The target is a carboxymuconolactone decarboxylase-like domain-containing protein.

Target sequence: MTTTARLNWFKLVPKSFEAILAVNTSIASSTLGNVLLDYVYARVSQINGCAYCLDMHVRDLRKQGEEWQRINSLPTWRETSFFSERERAALAWAESLTRLADRHDEREAEFAALKANFSDLEIAELSVAIAQINTWNRLNVGMRVPVAAKPLA

Starting minibinder sequence: ETEVETEFRVMRILKKIFEKIVKGKGITDEQVGPIEAGFILLRVFRSVKEQAQAKGLDLSKPEDLAYFKDYIPAAIRAEIQEVVEAKANN

The predicted pose of the binder on its target:
């Protein structure tokens, strides 16, 4: 089985690639924190089936000292006590916006939980981060960006 | 200089250091492609910001940024090596 990408999209549209990456730089400067962001990125990548992005963000969580039990429970976060109310609010919002086409309601419960845990600026940054990981997931899945076999420590 | 301007300037510095290391080691795009390079730089940037914050350093000041002068190239080399090793095992 080949692991070669369909197109090296980042070489074909380098200005778009640089703009997409610059959005990540902006998000990384937010008060959201990198651990929260990487859990959101990992959860969205699980939903969208992006192996490249999921592998990357789980490695990043491990490098930040996150325990395997928390990481492994991420797909089932609702069924655990391992995530704070702030983390749960972010994860619920991430899932809701990722499954955007599946619901056309106002998402009031999710947004209320955000307002209880985040500033307006943080909600905006989180929403951009969710849109951004969906962008990366779509490009990397669609173009079959490969994942190297490497053990996670 | 605004905080945003400082952050993008630091990213440009990281990119220049990355490019110098890649050229000096003869690393090809097949070994470390642009996506991998971009996220290497983001991880190093995040680490520098977290350390600067914890130590009370202001990255807009040259003397404070110079604190990381040995760390940045070492972190970039370690990230590159990790990617290269992962691909060699495939």
């Amino acid at each position: 089985m080949t692991t070669t990408a369909r197109l090296n999209w980042f070489k074909l549209v380098p200005k778009s690639f640089e703009a997409i990456l610059a959005v990540n730089t902006s998000i990384a400067s937010s008060t959201l924190g990198n651990v929260l962001l990487d859990y959101v990125y990992a959860r969205v990548s699980q939903i969208n089936g992006c192996a490249y992005c999921l592998d990357m963000h789980v490695r990043d969580l491990r490098k930040q000292g996150e325990e395997w039990q928390r990481i492994n429970s991420l797909p089932t976060w609702r069924e655990t006590s391992f995530f704070s109310e702030r983390e749960r609010a972010a994860l619920a919002w991430a899932e809701s916006l990722t499954r955007l086409a599946d619901r056309h309601d106002e998402r009031e419960a999710e947004f209320a939980a955000l307002k209880a845990n985040f500033s307006d600026l943080e909600i905006a940054e989180l929403s951009v981060a969710i849109a951004q990981i969906n962008t990366w997931n779509r490009l990397n899945v669609g173009m079959r960006v490969p994942v190297a076999a490497k053990p996670l420590a | 200089e605004t905080e945003v301007e400082t952050e993008f300037r630091v990213m440009r510095i990281l990119k220049k250091i990355f490019e110098k290391i890649v050229k000096g080691k003869g690393i090809t795009d097949e070994q470390v492609g642009p996506i991998e390079a971009g996220f290497i730089l983001l991880r190093v940037f995040r680490s520098v910001k977290e350390q600067a914050q914890a130590k009370g350093l202001d990255l807009s000041k040259p003397e404070d940024l110079a604190y990381f002068k040995d760390y940045i190239p070492a972190a970039i080399r370690a990230e590159i090596q990790e990617v290269v090793e992962a691909k060699a095992n495939n």

All structures here are predicted, and every effect on binding is computed from them rather than measured.

## Candidate 1: Met11Tyr

The modeled complex suggests that Met11Tyr greatly loosens binding compared with the starting design, our first reference. Met11, in the binder's first helix, only grazes target Thr25, yet with tyrosine the binder can no longer be placed reliably. The site may suit a flexible, nonpolar side chain, though so faint a contact hardly explains the size of the loss.

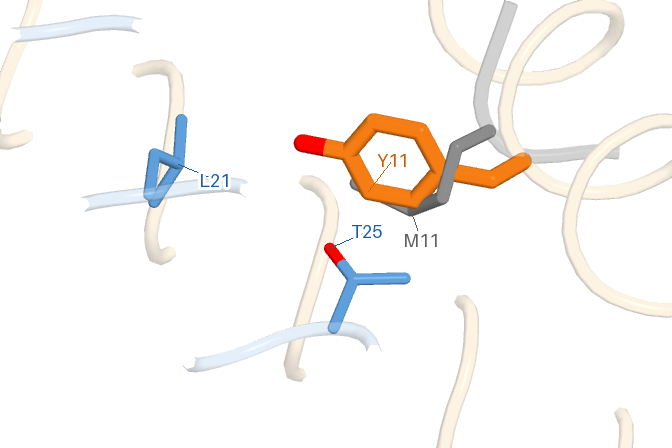
Met11Tyr near target Leu21 and Thr25, with the old side chain in gray, the new one in orange and target residues in blue. Only one of the repeated predictions is pictured each time, with dashes for its possible hydrogen bonds; the discussion ignores those that don't recur across predictions.

## Candidate 2: Gly33Asn

For the Gly33Asn variant, predicted affinity improves. Glycine, in the loop before the binder's second helix, has no lasting contact with the target, whereas asparagine rests against target Phe10. That added surface probably outweighs the packing lost between binder Asp29 and target Lys11 and between binder Ile35 and target Val145. This candidate becomes the reference.

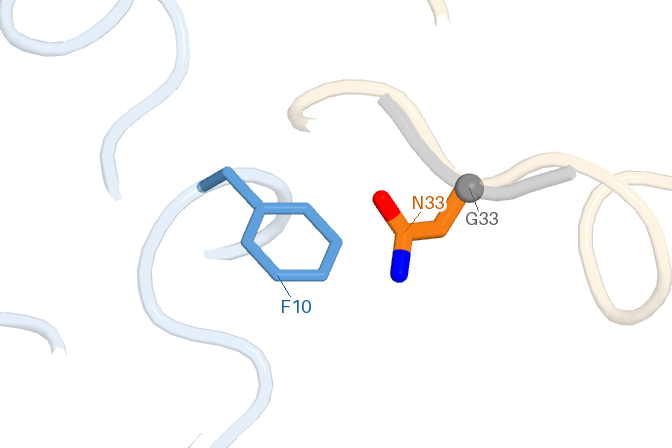
Gly33Asn beside target Phe10.

## Candidate 3: Asn90His

Introduce Asn90His and you get no real shift in computed binding. The binder's terminal asparagine lies against target Ala148 and hydrogen-bonds to the backbone of Ala149, while histidine merely brushes Ala149. Binder Ile35 regains target Val145, which may compensate. The reference keeps Asn90.

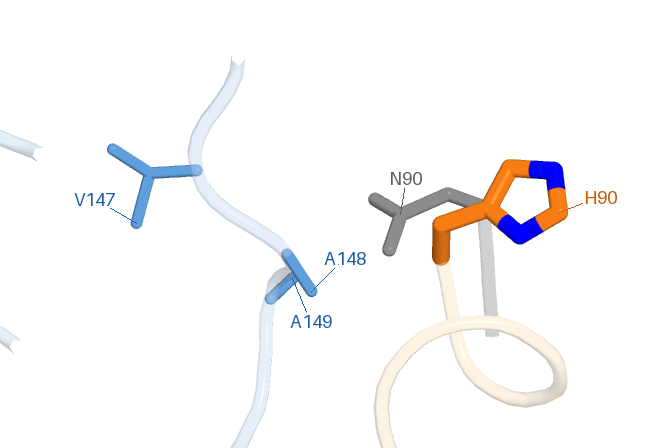
Asn90His alongside target Val147, Ala148 and Ala149.

## Candidate 4: Met11Ser and Pro34Tyr

In silico, affinity with Met11Ser and Pro34Tyr declines relative to the reference. There, binder Met11 sits against target Thr25, which the shorter serine scarcely reaches. Tyrosine at binder position 34 meets target Phe10 and Phe17 just as proline does. The cost could lie in thinner packing or in losing proline's rigidity at the start of helix 2. Neither mutation is kept.

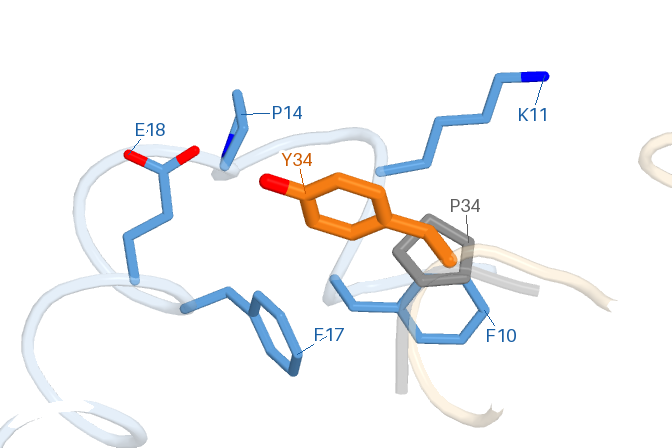
Pro34Tyr with target Phe10, Lys11, Pro14, Phe17 and Glu18.

## Candidate 5: Glu36Arg and Lys49Gln

The model suggests that Glu36Arg with Lys49Gln loosens binding. Binder position 36 only skims target Tyr52 with either charge, and Gln49 keeps the lysine's contact with target Ser29 while adding a hydrogen bond to it. Elsewhere, binder Asp29 and Arg43 settle against target Lys11 and Lys63, respectively, but binder Arg46 leaves target Ala28. These contacts do not readily explain the decline, and the reference stands.

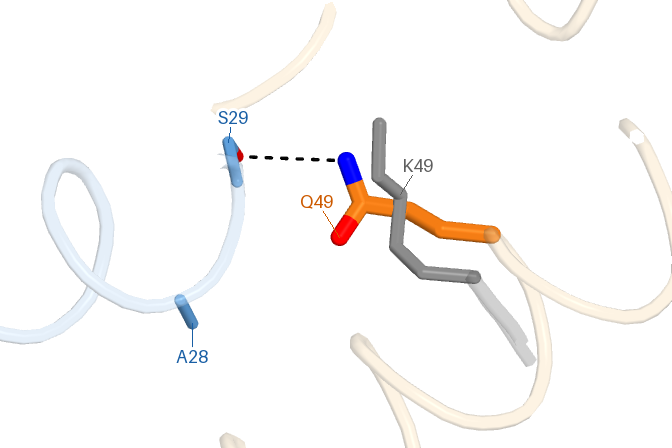
Lys49Gln next to target Ala28 and Ser29.

## Candidate 6: Arg46Asn

For Arg46Asn, predicted affinity falls sharply. From the binder's second helix, Arg46 lies along target Ala28 and Asn34, hydrogen-bonds to Asn34 and forms a salt bridge with Asp38. With asparagine, no dependable complex emerges. A short, neutral side chain presumably lacks the reach and charge that suit this patch, so arginine stays.

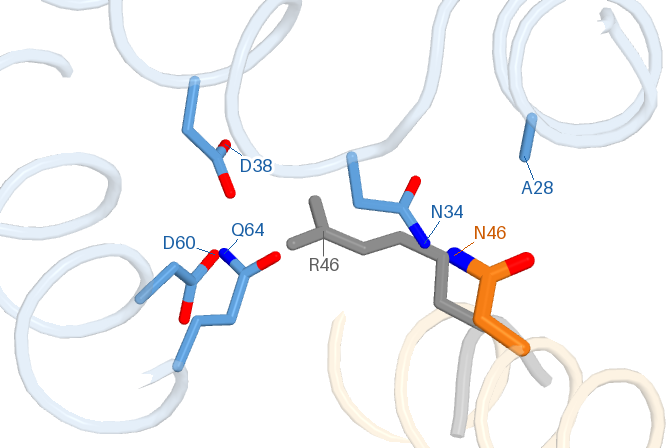
Arg46Asn among target Ala28, Asn34, Asp38, Asp60 and Gln64.

## Candidate 7: Glu82Arg and Asn90Ile

Put in Glu82Arg and Asn90Ile and the result is weaker predicted binding. Glu82, in the binder's third helix, forms a salt bridge with target Lys63, whereas arginine brings a positive charge close to both Lys63 and Lys150. Binder Ile90 contacts target Ala148 and Ala149 but gives up the asparagine's hydrogen bond. Repulsion is a plausible cause, although the pair does not isolate it. Both mutations are dropped.

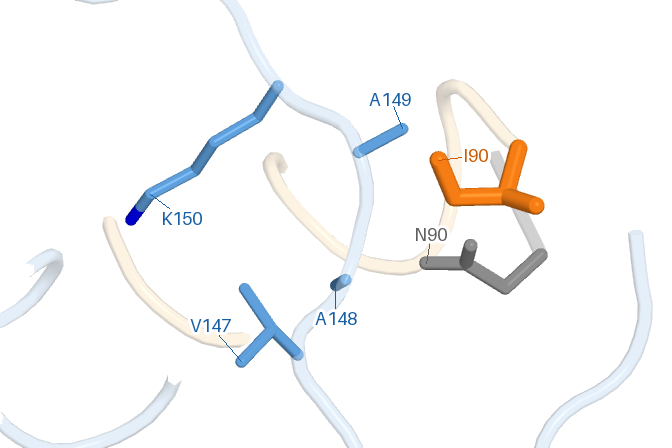
Asn90Ile beside the target stretch from Val147 to Lys150.

## Candidate 8: Met11Phe and Phe39Leu

Computed affinity for Met11Phe with Phe39Leu drops below that of the reference. Binder Phe11 maintains the methionine's contact with target Thr25. In helix 2, binder Phe39 lies against target Met56 and Trp136, while leucine keeps Met56 and trades Trp136 for Tyr52. Losing the contact between aromatic rings may matter, but so may the stiffer side chain at position 11. The reference is unchanged.

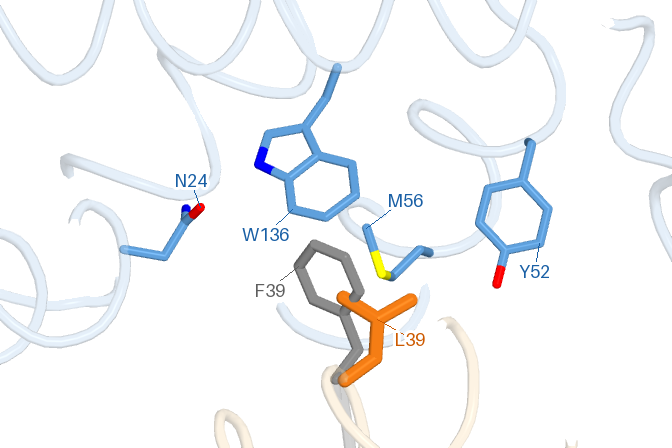
Phe39Leu with target Asn24, Tyr52, Met56 and Trp136.

## Candidate 9: Glu82Gln

Judging by the modeled complex, Glu82Gln loosens binding. The salt bridge to target Lys63 disappears, and a backbone hydrogen bond with target Lys150 takes its place. Since glutamine is nearly the same shape as glutamate, the negative charge is probably what counts beside these lysines. Glu82 is retained.

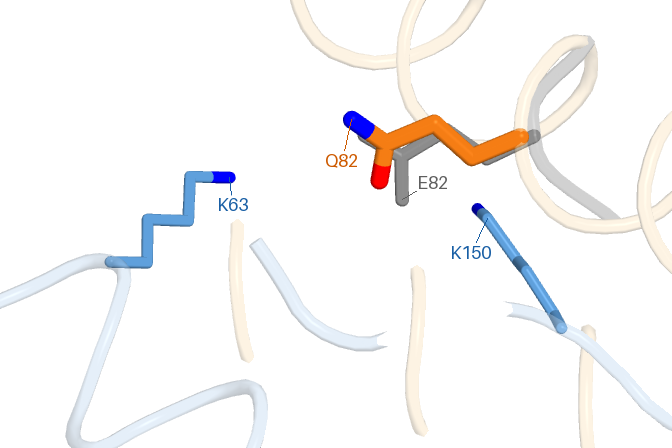
Glu82Gln near target Lys63 and Lys150.

## Candidate 10: Ala86Ser

For the Ala86Ser variant, predicted affinity holds steady. Ala86, in the binder's third helix, leans on target Lys150, while serine makes only glancing contact with Ala148 and Lys150. Either small side chain seems acceptable, and the hydroxyl brings no evident benefit. Alanine stays.

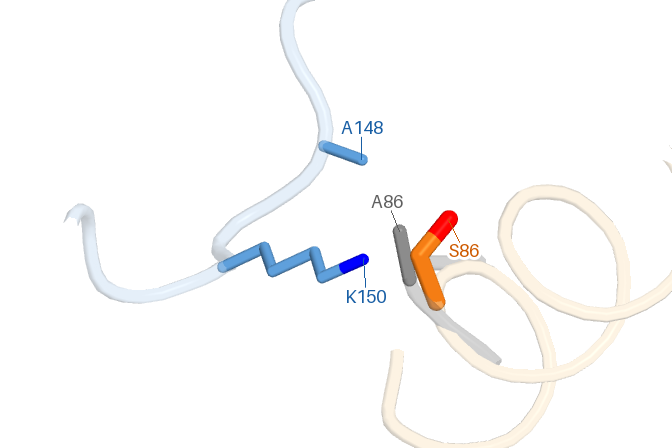
Ala86Ser beside target Ala148 and Lys150.

## Candidate 11: Ile35Leu

Introduce Ile35Leu and you get a large improvement in predicted binding. Near the start of the binder's second helix, isoleucine contacts target Trp9, Phe10, Phe17 and Tyr52. Leucine gives up Trp9, keeps the others and reaches Trp136 and Val145. The side chains are the same size, so the gain likely comes from shape: branching farther from the backbone may fit this largely aromatic pocket better, and leucine also suits a helix. This becomes the reference, carrying Gly33Asn with it.

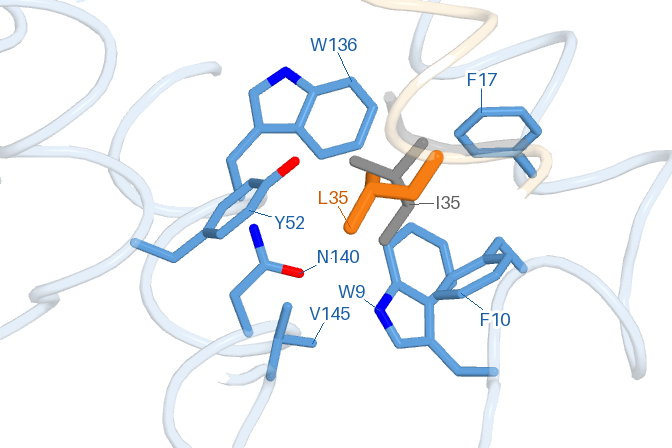
Ile35Leu among target Trp9, Phe10, Phe17, Tyr52, Trp136 and Val145.

## Candidate 12: Glu3Pro and Glu7Ala

In silico, Glu3Pro with Glu7Ala improves affinity over the reference. In the binder's first helix, position 3 remains at the fringe of target Ser29, while Ala7 loses the glutamate's hydrogen bond to Ser29 and only brushes it and Thr25.

The new interactions appear elsewhere: binder Lys49 meets target Ala28 and hydrogen-bonds to the backbone of Ser30, although binder Leu35 and Phe45 lose target Phe17 and Thr25, respectively. The helices may settle more favorably, but neither mutation can be credited alone. Both enter the reference.

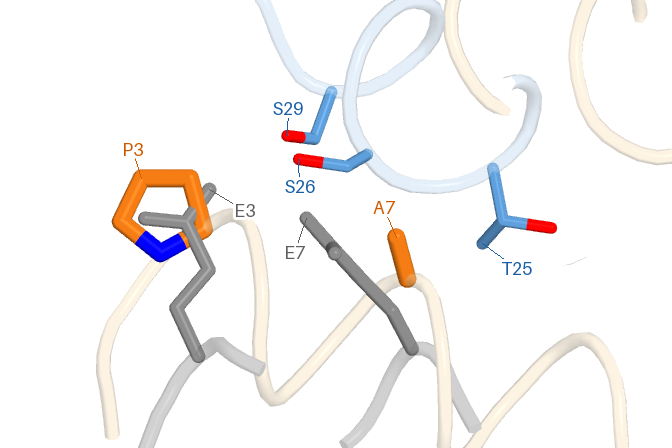
Glu3Pro and Glu7Ala near target Thr25, Ser26 and Ser29.

## Candidate 13: Arg46Lys

The modeled complex suggests that Arg46Lys leaves binding essentially unchanged. Lysine still lies along target Ala28 and Asn34, with a backbone hydrogen bond to Asn34, but the salt bridge to Asp38 is gone. Set beside Arg46Asn, this implies that a long, positive side chain matters more than that particular bridge. The reference keeps arginine.

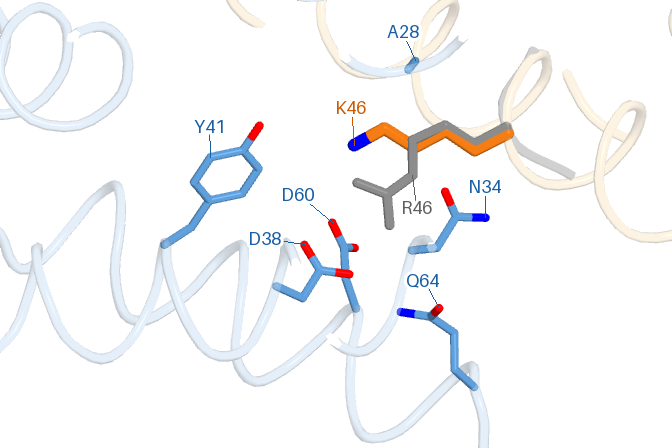
Arg46Lys with target Ala28, Asn34, Asp38, Tyr41, Asp60 and Gln64.

## Candidate 14: Phe8Asn and Lys49Tyr

With Phe8Asn and Lys49Tyr, expected affinity declines. Binder Phe8 covers target Ala22, Thr25 and Ser26, whereas asparagine finds no stable partner. Binder Tyr49 stays against target Ser29 but lacks the lysine's packing with Ala28 and its hydrogen bonds to the backbone of Ala28 and Ser30. Binder Arg46 also loses target Ala28 and its hydrogen bond to Asn34, while gaining a salt bridge with Asp60. Either mutation could be responsible, and neither is kept.

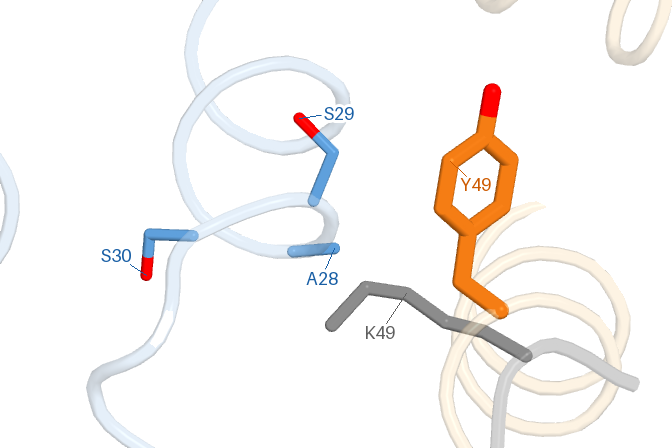
Lys49Tyr beside target Ala28, Ser29 and Ser30.

## Candidate 15: Phe18Leu and Glu36Asp

Make Phe18Leu and Glu36Asp together and you see no appreciable shift in modeled binding. Binder position 18 has no persistent target contact either way, and position 36 still only grazes target Tyr52. Binder Asp29 gains a salt bridge with target Lys11, while binder Asn90 loses packing against target Ala149. Both mutated sites seem peripheral, and the reference stands.

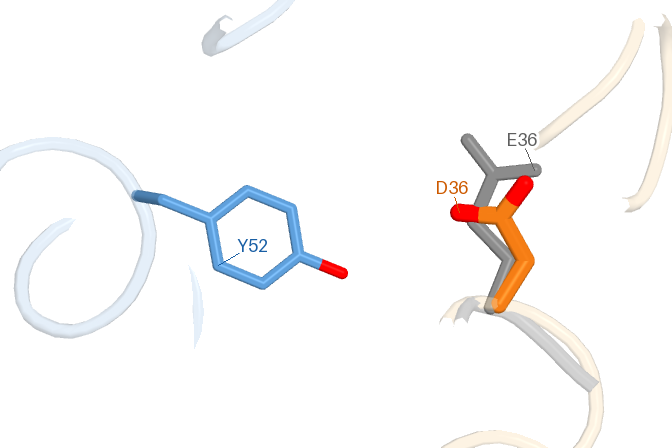
Glu36Asp near target Tyr52.

## Candidate 16: Met11His and Pro34Leu

Computed affinity for Met11His with Pro34Leu falls far below that of the reference. Binder Met11 rests on target Thr25 and binder Pro34 on target Phe10 and Lys11, but the variant has no trustworthy placement from which to read contacts. The result echoes earlier losses involving these positions without separating their contributions. Neither mutation is carried forward.

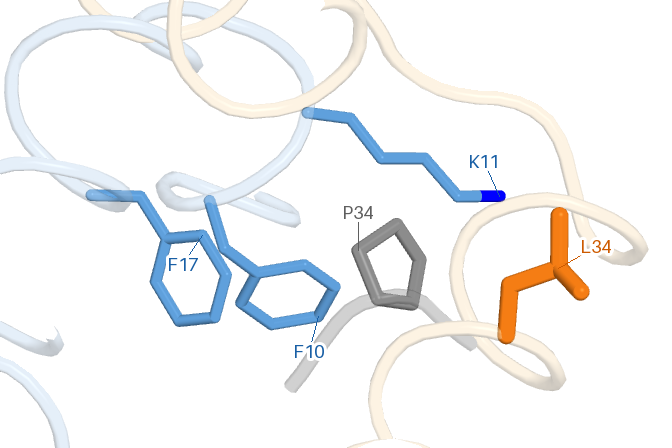
Pro34Leu, with the variant laid onto the reference's pose, beside target Phe10, Lys11 and Phe17.

## The final design and what the target favors

The best design overall is candidate 12, which carries Glu3Pro, Glu7Ala, Gly33Asn and Ile35Leu. It is predicted to bind far better than the start, and its interface is modeled with confidence.

Final sequence: ETPVETAFRVMRILKKIFEKIVKGKGITDEQVNPLEAGFILLRVFRSVKEQAQAKGLDLSKPEDLAYFKDYIPAAIRAEIQEVVEAKANN

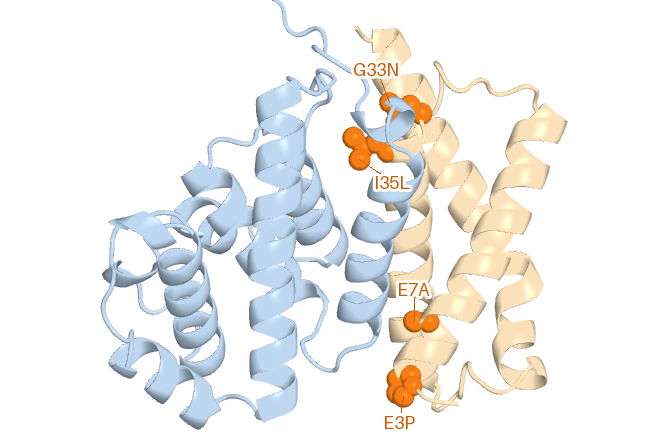
The whole final complex, with the target in pale blue, the binder in pale orange and side chains that differ from the start as orange spheres.

The predictions favor an interface built around the binder's second helix. At its start, Asn33 and Pro34 meet target Phe10, and leucine at 35 is strongly preferred to isoleucine against target Phe10, Tyr52, Trp136 and Val145. Binder Phe39, Leu42 and Phe45 continue the nonpolar face. Farther along, long, positive side chains are favored: arginine or lysine at 46 against target Ala28 and Asn34, and probably lysine at 49 for the target backbone at Ala28 and Ser30.

On the flanks, the models favor nonpolar Phe8 and Met11 over target Thr25, Pro3 and Ala7 as a pair, and a negative charge at binder position 82 facing target Lys63 and Lys150. Binder positions 18, 36, 86 and 90 tolerate modest changes.

The clearest things to avoid, on these predictions, are tyrosine at binder position 11, a short, neutral residue at 46 and loss of the charge at 82. Replacing binder Phe8, Pro34, Phe39 or Lys49 also looks unfavorable, though that evidence comes only from paired mutations.